Substitutions in an antibody against an AtuA-like protein

The surface covered by this antibody Fv lay on an AtuA-like ferredoxin-fold domain-containing protein, across two helical stretches and their neighboring loops and strands. Every structure and binding outcome described here came from computation, and none was measured.

Target sequence: MSPVEPTLVSPSERSPGQPLDDSVTVPLHRLAHARAGDKGDRLNLALFAYDPDHYALLLEQVTEERVLALFAHRGASRVRRYPMPGLAGMNLVIDDVLQGGVNGALNLDGHGKTLSFLLLDMTIEVK

Starting heavy and light chains: VH: QVQLVQSGAEVKKPGASVKVSCKGSGYAFREYTIHWVRQAPGQRLEWIGEIFPQNGETKYNQKFKGRVTLTVDISASTAYMELSSLRSEDTAVYYCARMSYKPSSRFLAIWGQGTLVTVSS VL: DVVMTQSPLSLPVTPGEPASISCRSSQSVDDFDGDSLLNWYLQKPGQSPQLLIYGASNRASGVPDRFSGSGSGTDFTLKISRVEAEDVGVYYCMQMLELPYTFGQGTKVEIK

In silico complex, binder last:
Amino acid sequence: MSPVEPTLVSPSERSPGQPLDDSVTVPLHRLAHARAGDKGDRLNLALFAYDPDHYALLLEQVTEERVLALFAHRGASRVRRYPMPGLAGMNLVIDDVLQGGVNGALNLDGHGKTLSFLLLDMTIEVK
Amino acid sequence: QVQLVQSGAEVKKPGASVKVSCKGSGYAFREYTIHWVRQAPGQRLEWIGEIFPQNGETKYNQKFKGRVTLTVDISASTAYMELSSLRSEDTAVYYCARMSYKPSSRFLAIWGQGTLVTVSS
Amino acid sequence: DVVMTQSPLSLPVTPGEPASISCRSSQSVDDFDGDSLLNWYLQKPGQSPQLLIYGASNRASGVPDRFSGSGSGTDFTLKISRVEAEDVGVYYCMQMLELPYTFGQGTKVEIK
């Protein structure tokens, strides 16, 4: 059998045999974009909804616990979330993930773009 | 409900390999590390290693490095531990567990039911 | 490796009486913020470990308030204010500060 690519299926294009249900799971990058910044060993990821109507969904699901789980294997110890509702965004401050030249290969990525992709790969249930 | 369900008991001869599976359900499988812990009869619990399913990154207890391989199948929401070159002292119950987080805390709150691996000649 | 040492290793208890279990680490298990990455588990006969206490002193969900944890640095204590029959099993402390994560030897609590 050929590899089956996951397809983003609209309601009118659902495959036979799939459950009829209103929820769809998508990666966060479908709903938002992110920009990285850093200060010392702290990572700032600013996340902005493409559609402001999705902002409440992002606030509900992009939680400090879930973000910490995504970055803990890189040494993250704490995540603090600062909503920016006027911009349909939030700032995520992630401690200890940028350990400045420490010999952990996972922490040597000097491109915040790569770290923002970890966040943007979070799964979001669209209801 | 968050749940981890492991494969059944195995009997192996010395020098063989064993592969134990751990299927996760009720949570975003790819977003939390899966840890493996074993317990030989009458002995303390012993951490083997961890895997982050999203990217397959692993960390191993050096005691097992070279003999243990942790993998995941994300489409099946299943983690695997393979232990090679088995010895009689590898006889143990092997557990998978999921990491959980609170502010400034980490802990293994969700455990599989355990898989007995018996190594005998 | 951080060595975790429990005492006593065996603790027979009369139902209704208190129990106290000590755990000592060979080095501090506190993180940079001073939070102890020290957890307590109960393994009942024939079962998987179940979390009782995380972060030295926080009860896990569903754990009765007769269980309490205290300590910091290298010295930690688990107390059961009144032991019940369902509390029988082996209690383990575990540090999660440094790899490899390590457990104590276990303390077997049994009713006498």

Numbering runs sequentially along each chain rather than by an antibody scheme. Antibody residues are marked heavy or light, and all others belong to the target. The baseline is the best design at each point.

Step 1 made heavy Y101→G in CDR-H3, where the tyrosine had rested against helical L68, A69 and A72. Versus the starting baseline, the variant was predicted to bind far more weakly. It could not be placed reliably on the target, probably because glycine left this nonpolar patch uncovered.

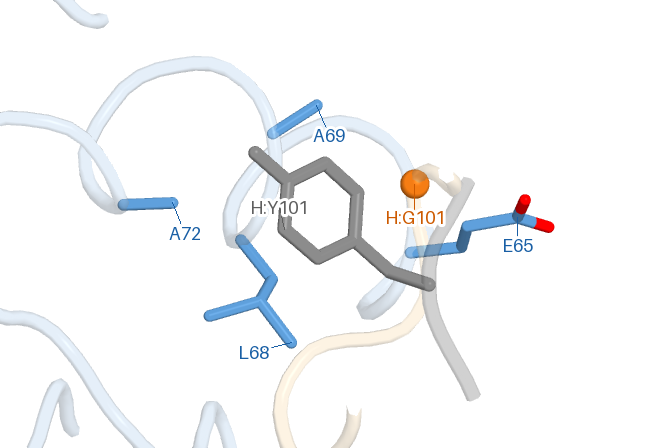
Heavy Y101→G is overlaid on the earlier pose, with the old side chain gray, the new residue orange, and target E65, L68, A69 and A72 blue. Dashes in these pictures mark polar contacts in a single prediction; some don't hold up in repeat predictions, and the text doesn't count them.

Step 2 built heavy R30→L from the baseline, replacing a CDR-H1 arginine that formed a salt bridge with D121 and hydrogen-bonded to its backbone. The variant was modelled as a much weaker binder. No dependable pose emerged, plausibly because leucine can supply neither interaction.

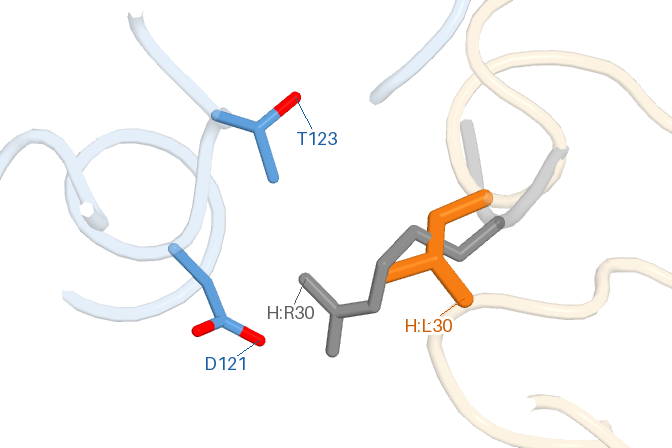
Heavy R30→L is overlaid on the earlier pose beside D121 and T123.

Step 3 combined heavy E31→Q + light D33→Q. The CDR-H1 glutamate had paired with R66, touched L70 and M122, and hydrogen-bonded to the side chain and backbone of T123, while the CDR-L1 aspartate only grazed R78. Predicted binding deteriorated sharply versus the baseline, and the pose became uncertain. Losing the charge facing R66 may have mattered, but neither substitution was tested alone.

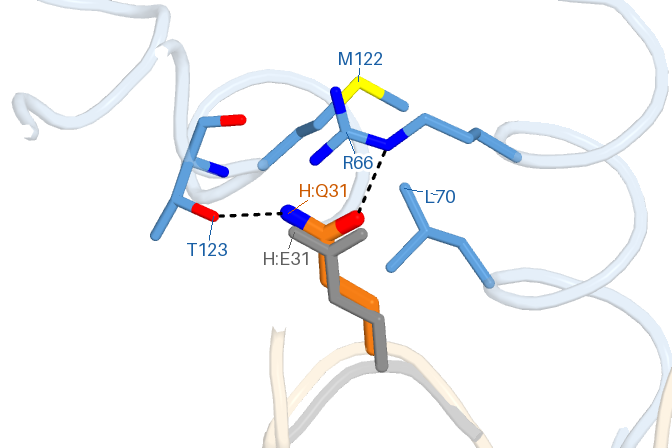
Heavy E31→Q is shown with R66, L70, M122 and T123.

Step 4 tried heavy E31→T + heavy K102→Y, replacing the same glutamate and a CDR-H3 lysine that brushed L68. Versus the baseline, this was expected to be a far weaker binder. Its placement was unresolved. Threonine is short and neutral, so it probably served R66 poorly, although the tyrosine could share the blame.

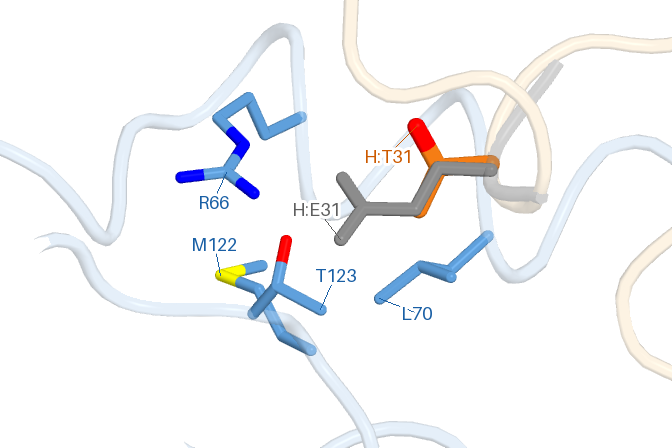
Heavy E31→T is overlaid on the earlier pose near R66, L70, M122 and T123.

Step 5 introduced heavy R30→K + heavy P103→G. The arginine had held D121, whereas the CDR-H3 proline had no consistent contact. The variant was predicted to bind far more strongly and became the baseline. Lysine kept the salt bridge without the backbone hydrogen bond, glycine skimmed L68 and S77, and light D35 gained a salt bridge with R78. A more flexible CDR-H3 may have let the light chain settle closer, but the credit belongs to the pair.

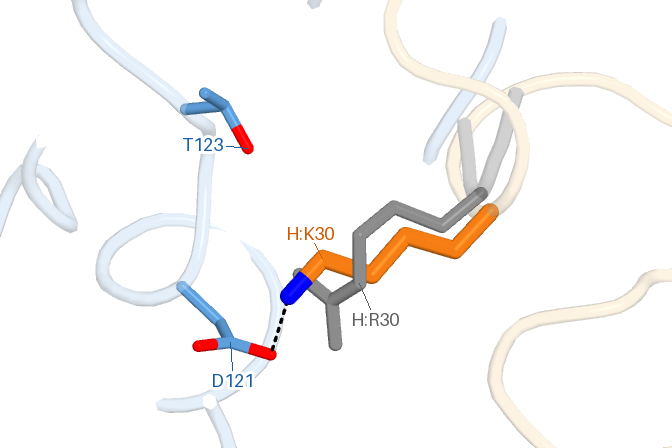
Heavy R30→K is shown with D121 and T123.

Step 6 made heavy K30→Y, exchanging the lysine paired with D121 for an aromatic ring. Computed binding fell steeply versus the baseline. There was no trustworthy pose, and together with the leucine result this suggested a preference for positive charge here.

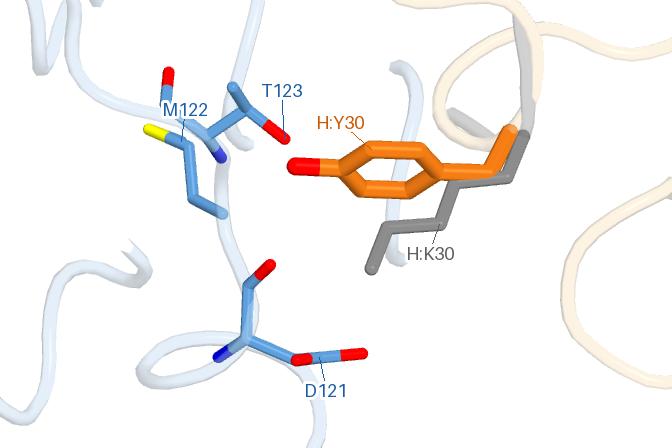
Heavy K30→Y is overlaid on the earlier pose beside D121, M122 and T123.

Step 7 tested heavy E31→A, trimming the side chain that linked R66, L70, M122 and T123. Versus the baseline, the variant was a far weaker binder in the prediction and found no reliable position. This single substitution showed that the glutamate itself mattered, presumably because it joined charge pairing to hydrogen bonding.

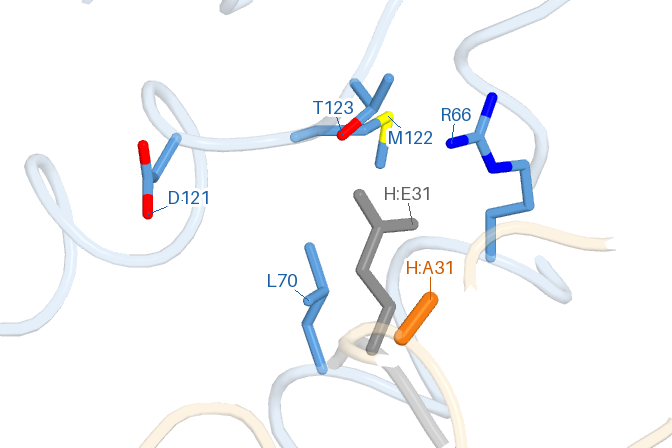
Heavy E31→A is overlaid on the earlier pose among R66, L70, D121, M122 and T123.

Step 8 built heavy Y32→W from the baseline, at a CDR-H1 tyrosine that leaned on A69. The variant was modelled as the stronger binder and was carried forward. Tryptophan kept that contact and also lay against R66, so its broader ring probably covered more of the helix.

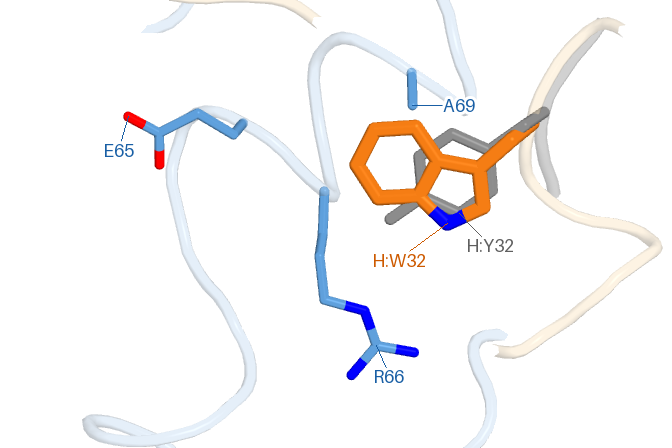
Heavy Y32→W is shown with E65, R66 and A69.

Step 9 made heavy F52→W in CDR-H2, where phenylalanine sat against L70 and H73. Predicted binding deteriorated greatly versus the baseline. Tryptophan touched H73 and L118 but left L70, and heavy N55 lost its hydrogen bond to H73. The larger ring apparently could not fit without disturbing its neighbors.

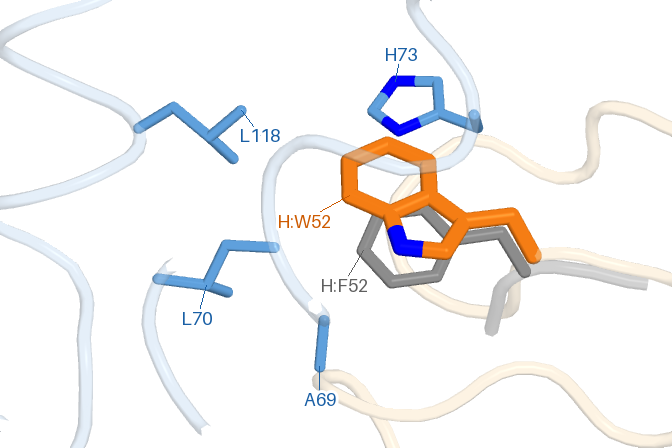
Heavy F52→W is shown with A69, L70, H73 and L118.

Step 10 combined heavy F52→N + heavy Q54→N, replacing that ring and a nearby glutamine hydrogen-bonded to D121. Versus the baseline, the variant was expected to bind far more weakly. With no convincing pose, lost nonpolar packing and a shorter reach toward D121 both remained possible causes.

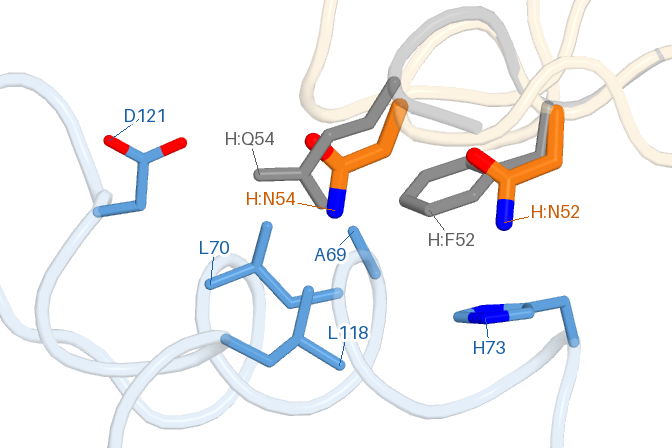
Heavy F52→N + heavy Q54→N is overlaid on the earlier pose near A69, L70, H73, L118 and D121.

Step 11 repeated heavy K30→Y at the lysine paired with D121, now with heavy W32 present. The variant was computed to be a much weaker binder than the baseline. This time tyrosine hydrogen-bonded to the D121 backbone and touched T123, while heavy W32 reached E65. These gains apparently could not offset losing the salt bridge and the bond from heavy Q54 to D121.

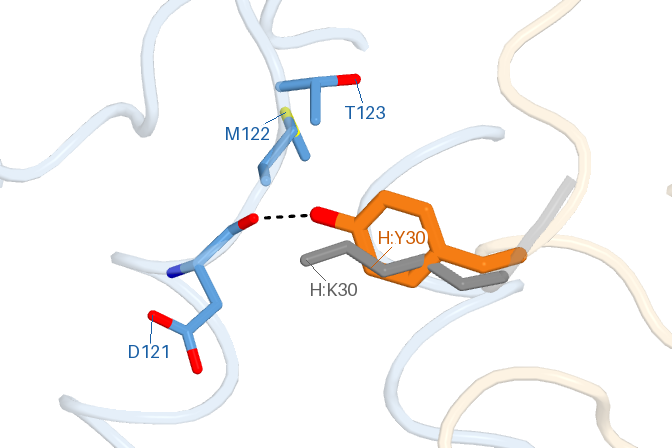
Heavy K30→Y is shown with D121, M122 and T123.

Step 12 tried heavy E31→D + heavy S104→D, changing the glutamate between R66 and T123 and a CDR-H3 serine hydrogen-bonded to R78. Modelled binding dropped far below the baseline, with no settled pose. Aspartate at heavy 31 kept the charge but may have been too short to reach both partners, though the second substitution could also have hurt.

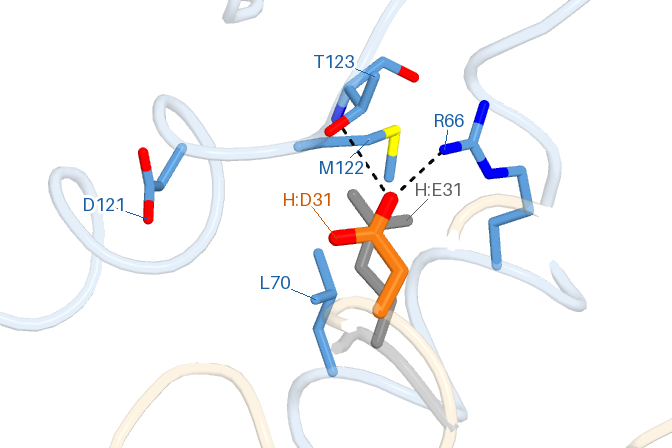
Heavy E31→D is shown with R66, L70, D121, M122 and T123.

Step 13 made light M96→A, at a CDR-L3 residue with no persistent target contact. Versus the baseline, the variant was predicted to be the stronger binder, and it was kept. Alanine made no steady contact either, but heavy F52 gained packing against L118 and heavy R106 hydrogen-bonded to the A76 backbone. The effect was presumably indirect, perhaps through a shift in the neighboring loops.

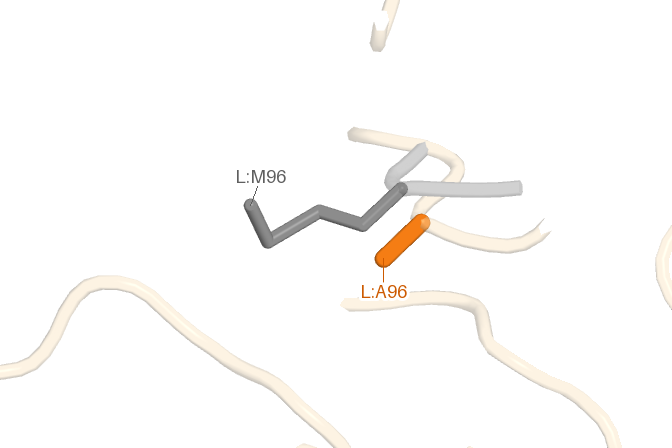
Light M96→A is shown with no target residue close enough to draw.

Step 14 built heavy R106→L from that baseline, replacing the CDR-H3 arginine bonded to A76. The variant was expected to bind far more weakly and had no dependable placement. Leucine's side chain cannot donate a hydrogen bond, which may explain part of the loss.

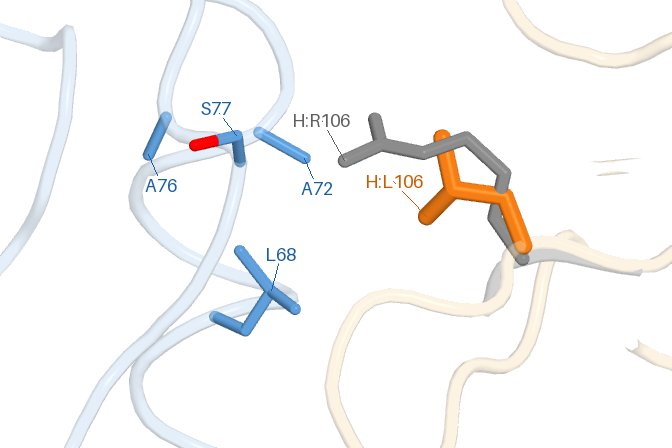
Heavy R106→L is overlaid on the earlier pose near L68, A72, A76 and S77.

Step 15 combined heavy E31→L + heavy F52→L. The glutamate had engaged R66, L70, M122 and T123, and the ring had touched L70, H73 and L118. Predicted binding deteriorated severely versus the baseline, leaving the pose in doubt. Leucine probably replaced neither the polar network nor the flat ring, but the two costs could not be separated.

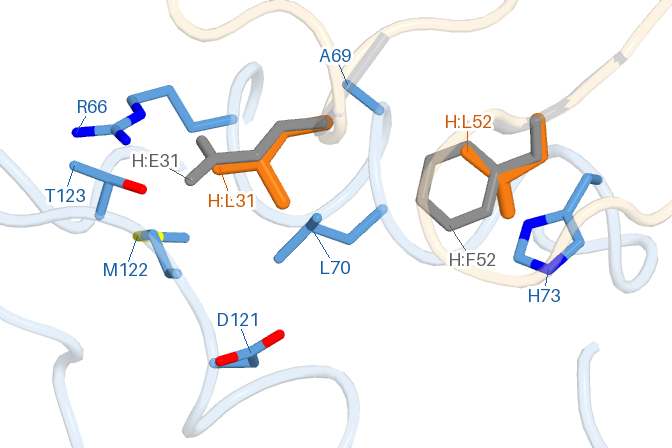
Heavy E31→L + heavy F52→L is overlaid on the earlier pose among R66, L70, H73, M122 and T123.

Step 16 tested heavy N55→L, at the CDR-H2 asparagine hydrogen-bonded to H73. Versus the baseline, the variant was modelled as about an equally good binder and was not kept. Leucine lay against H73 and heavy E57 gained a hydrogen bond to it, while heavy K30 and heavy Q54 lost their bonds to D121. The gains and losses seemingly balanced.

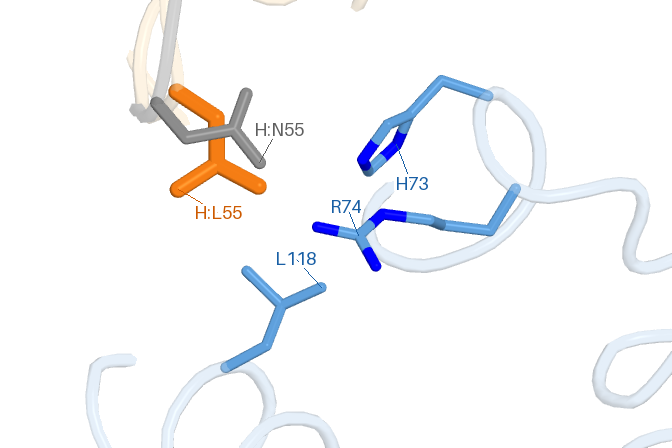
Heavy N55→L is shown with H73, R74 and L118.

Step 17 built heavy Q54→M, replacing the glutamine bonded to D121. Predicted binding was neither clearly stronger nor weaker, so the baseline stayed. Methionine rested against L70 and D121, and heavy K30 lost its salt bridge. Added packing may have compensated for the missing polar contacts.

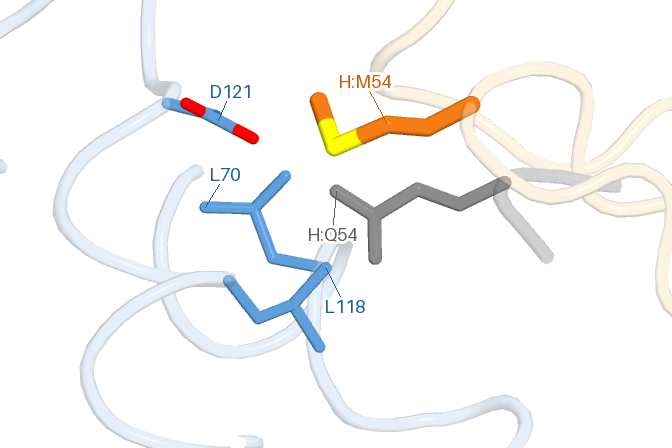
Heavy Q54→M is shown with L70, L118 and D121.

The best design of the series carried heavy R30→K + heavy Y32→W + heavy P103→G + light M96→A. It was predicted to bind far more strongly than the start, with a confidently modelled interface.

Final sequence: VH: QVQLVQSGAEVKKPGASVKVSCKGSGYAFKEWTIHWVRQAPGQRLEWIGEIFPQNGETKYNQKFKGRVTLTVDISASTAYMELSSLRSEDTAVYYCARMSYKGSSRFLAIWGQGTLVTVSS VL: DVVMTQSPLSLPVTPGEPASISCRSSQSVDDFDGDSLLNWYLQKPGQSPQLLIYGASNRASGVPDRFSGSGSGTDFTLKISRVEAEDVGVYYCMQALELPYTFGQGTKVEIK

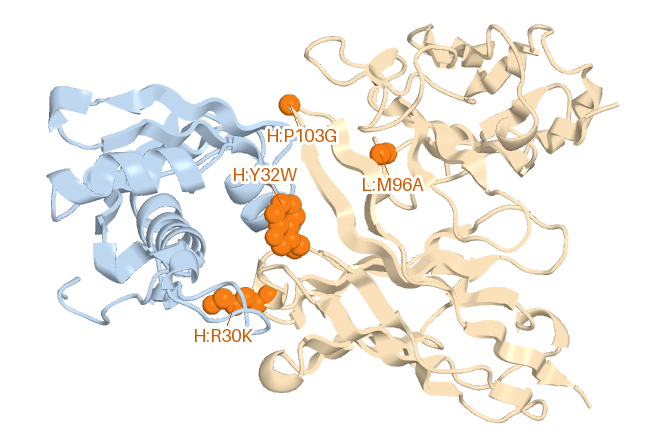
The whole final complex is shown with the target pale blue, the antibody pale orange, and side chains that differ from the start as orange spheres.

Against this target, the predictions favor an interface carried mainly by the heavy chain. Glutamate at heavy 31 suited R66 and T123, and a positive side chain at heavy 30 suited D121, although two variants that kept the lysine lost its salt bridge at no clear cost. The helical surface favored aromatic rings matched to each site: tryptophan at heavy 32, phenylalanine at heavy 52 and tyrosine at heavy 101. Arginine at heavy 106 held the A76 backbone, while heavy S104, light D33 and light D35 met R78, though their separate contributions were untested.

The predictions also favor alanine at light 96, and glycine at heavy 103 together with lysine at heavy 30. Heavy 54 and heavy 55 each tolerated a nonpolar replacement. The changes to avoid are replacing heavy E31, putting neutral residues at heavy 30 or heavy 106, removing the ring at heavy 101, and enlarging the ring at heavy 52.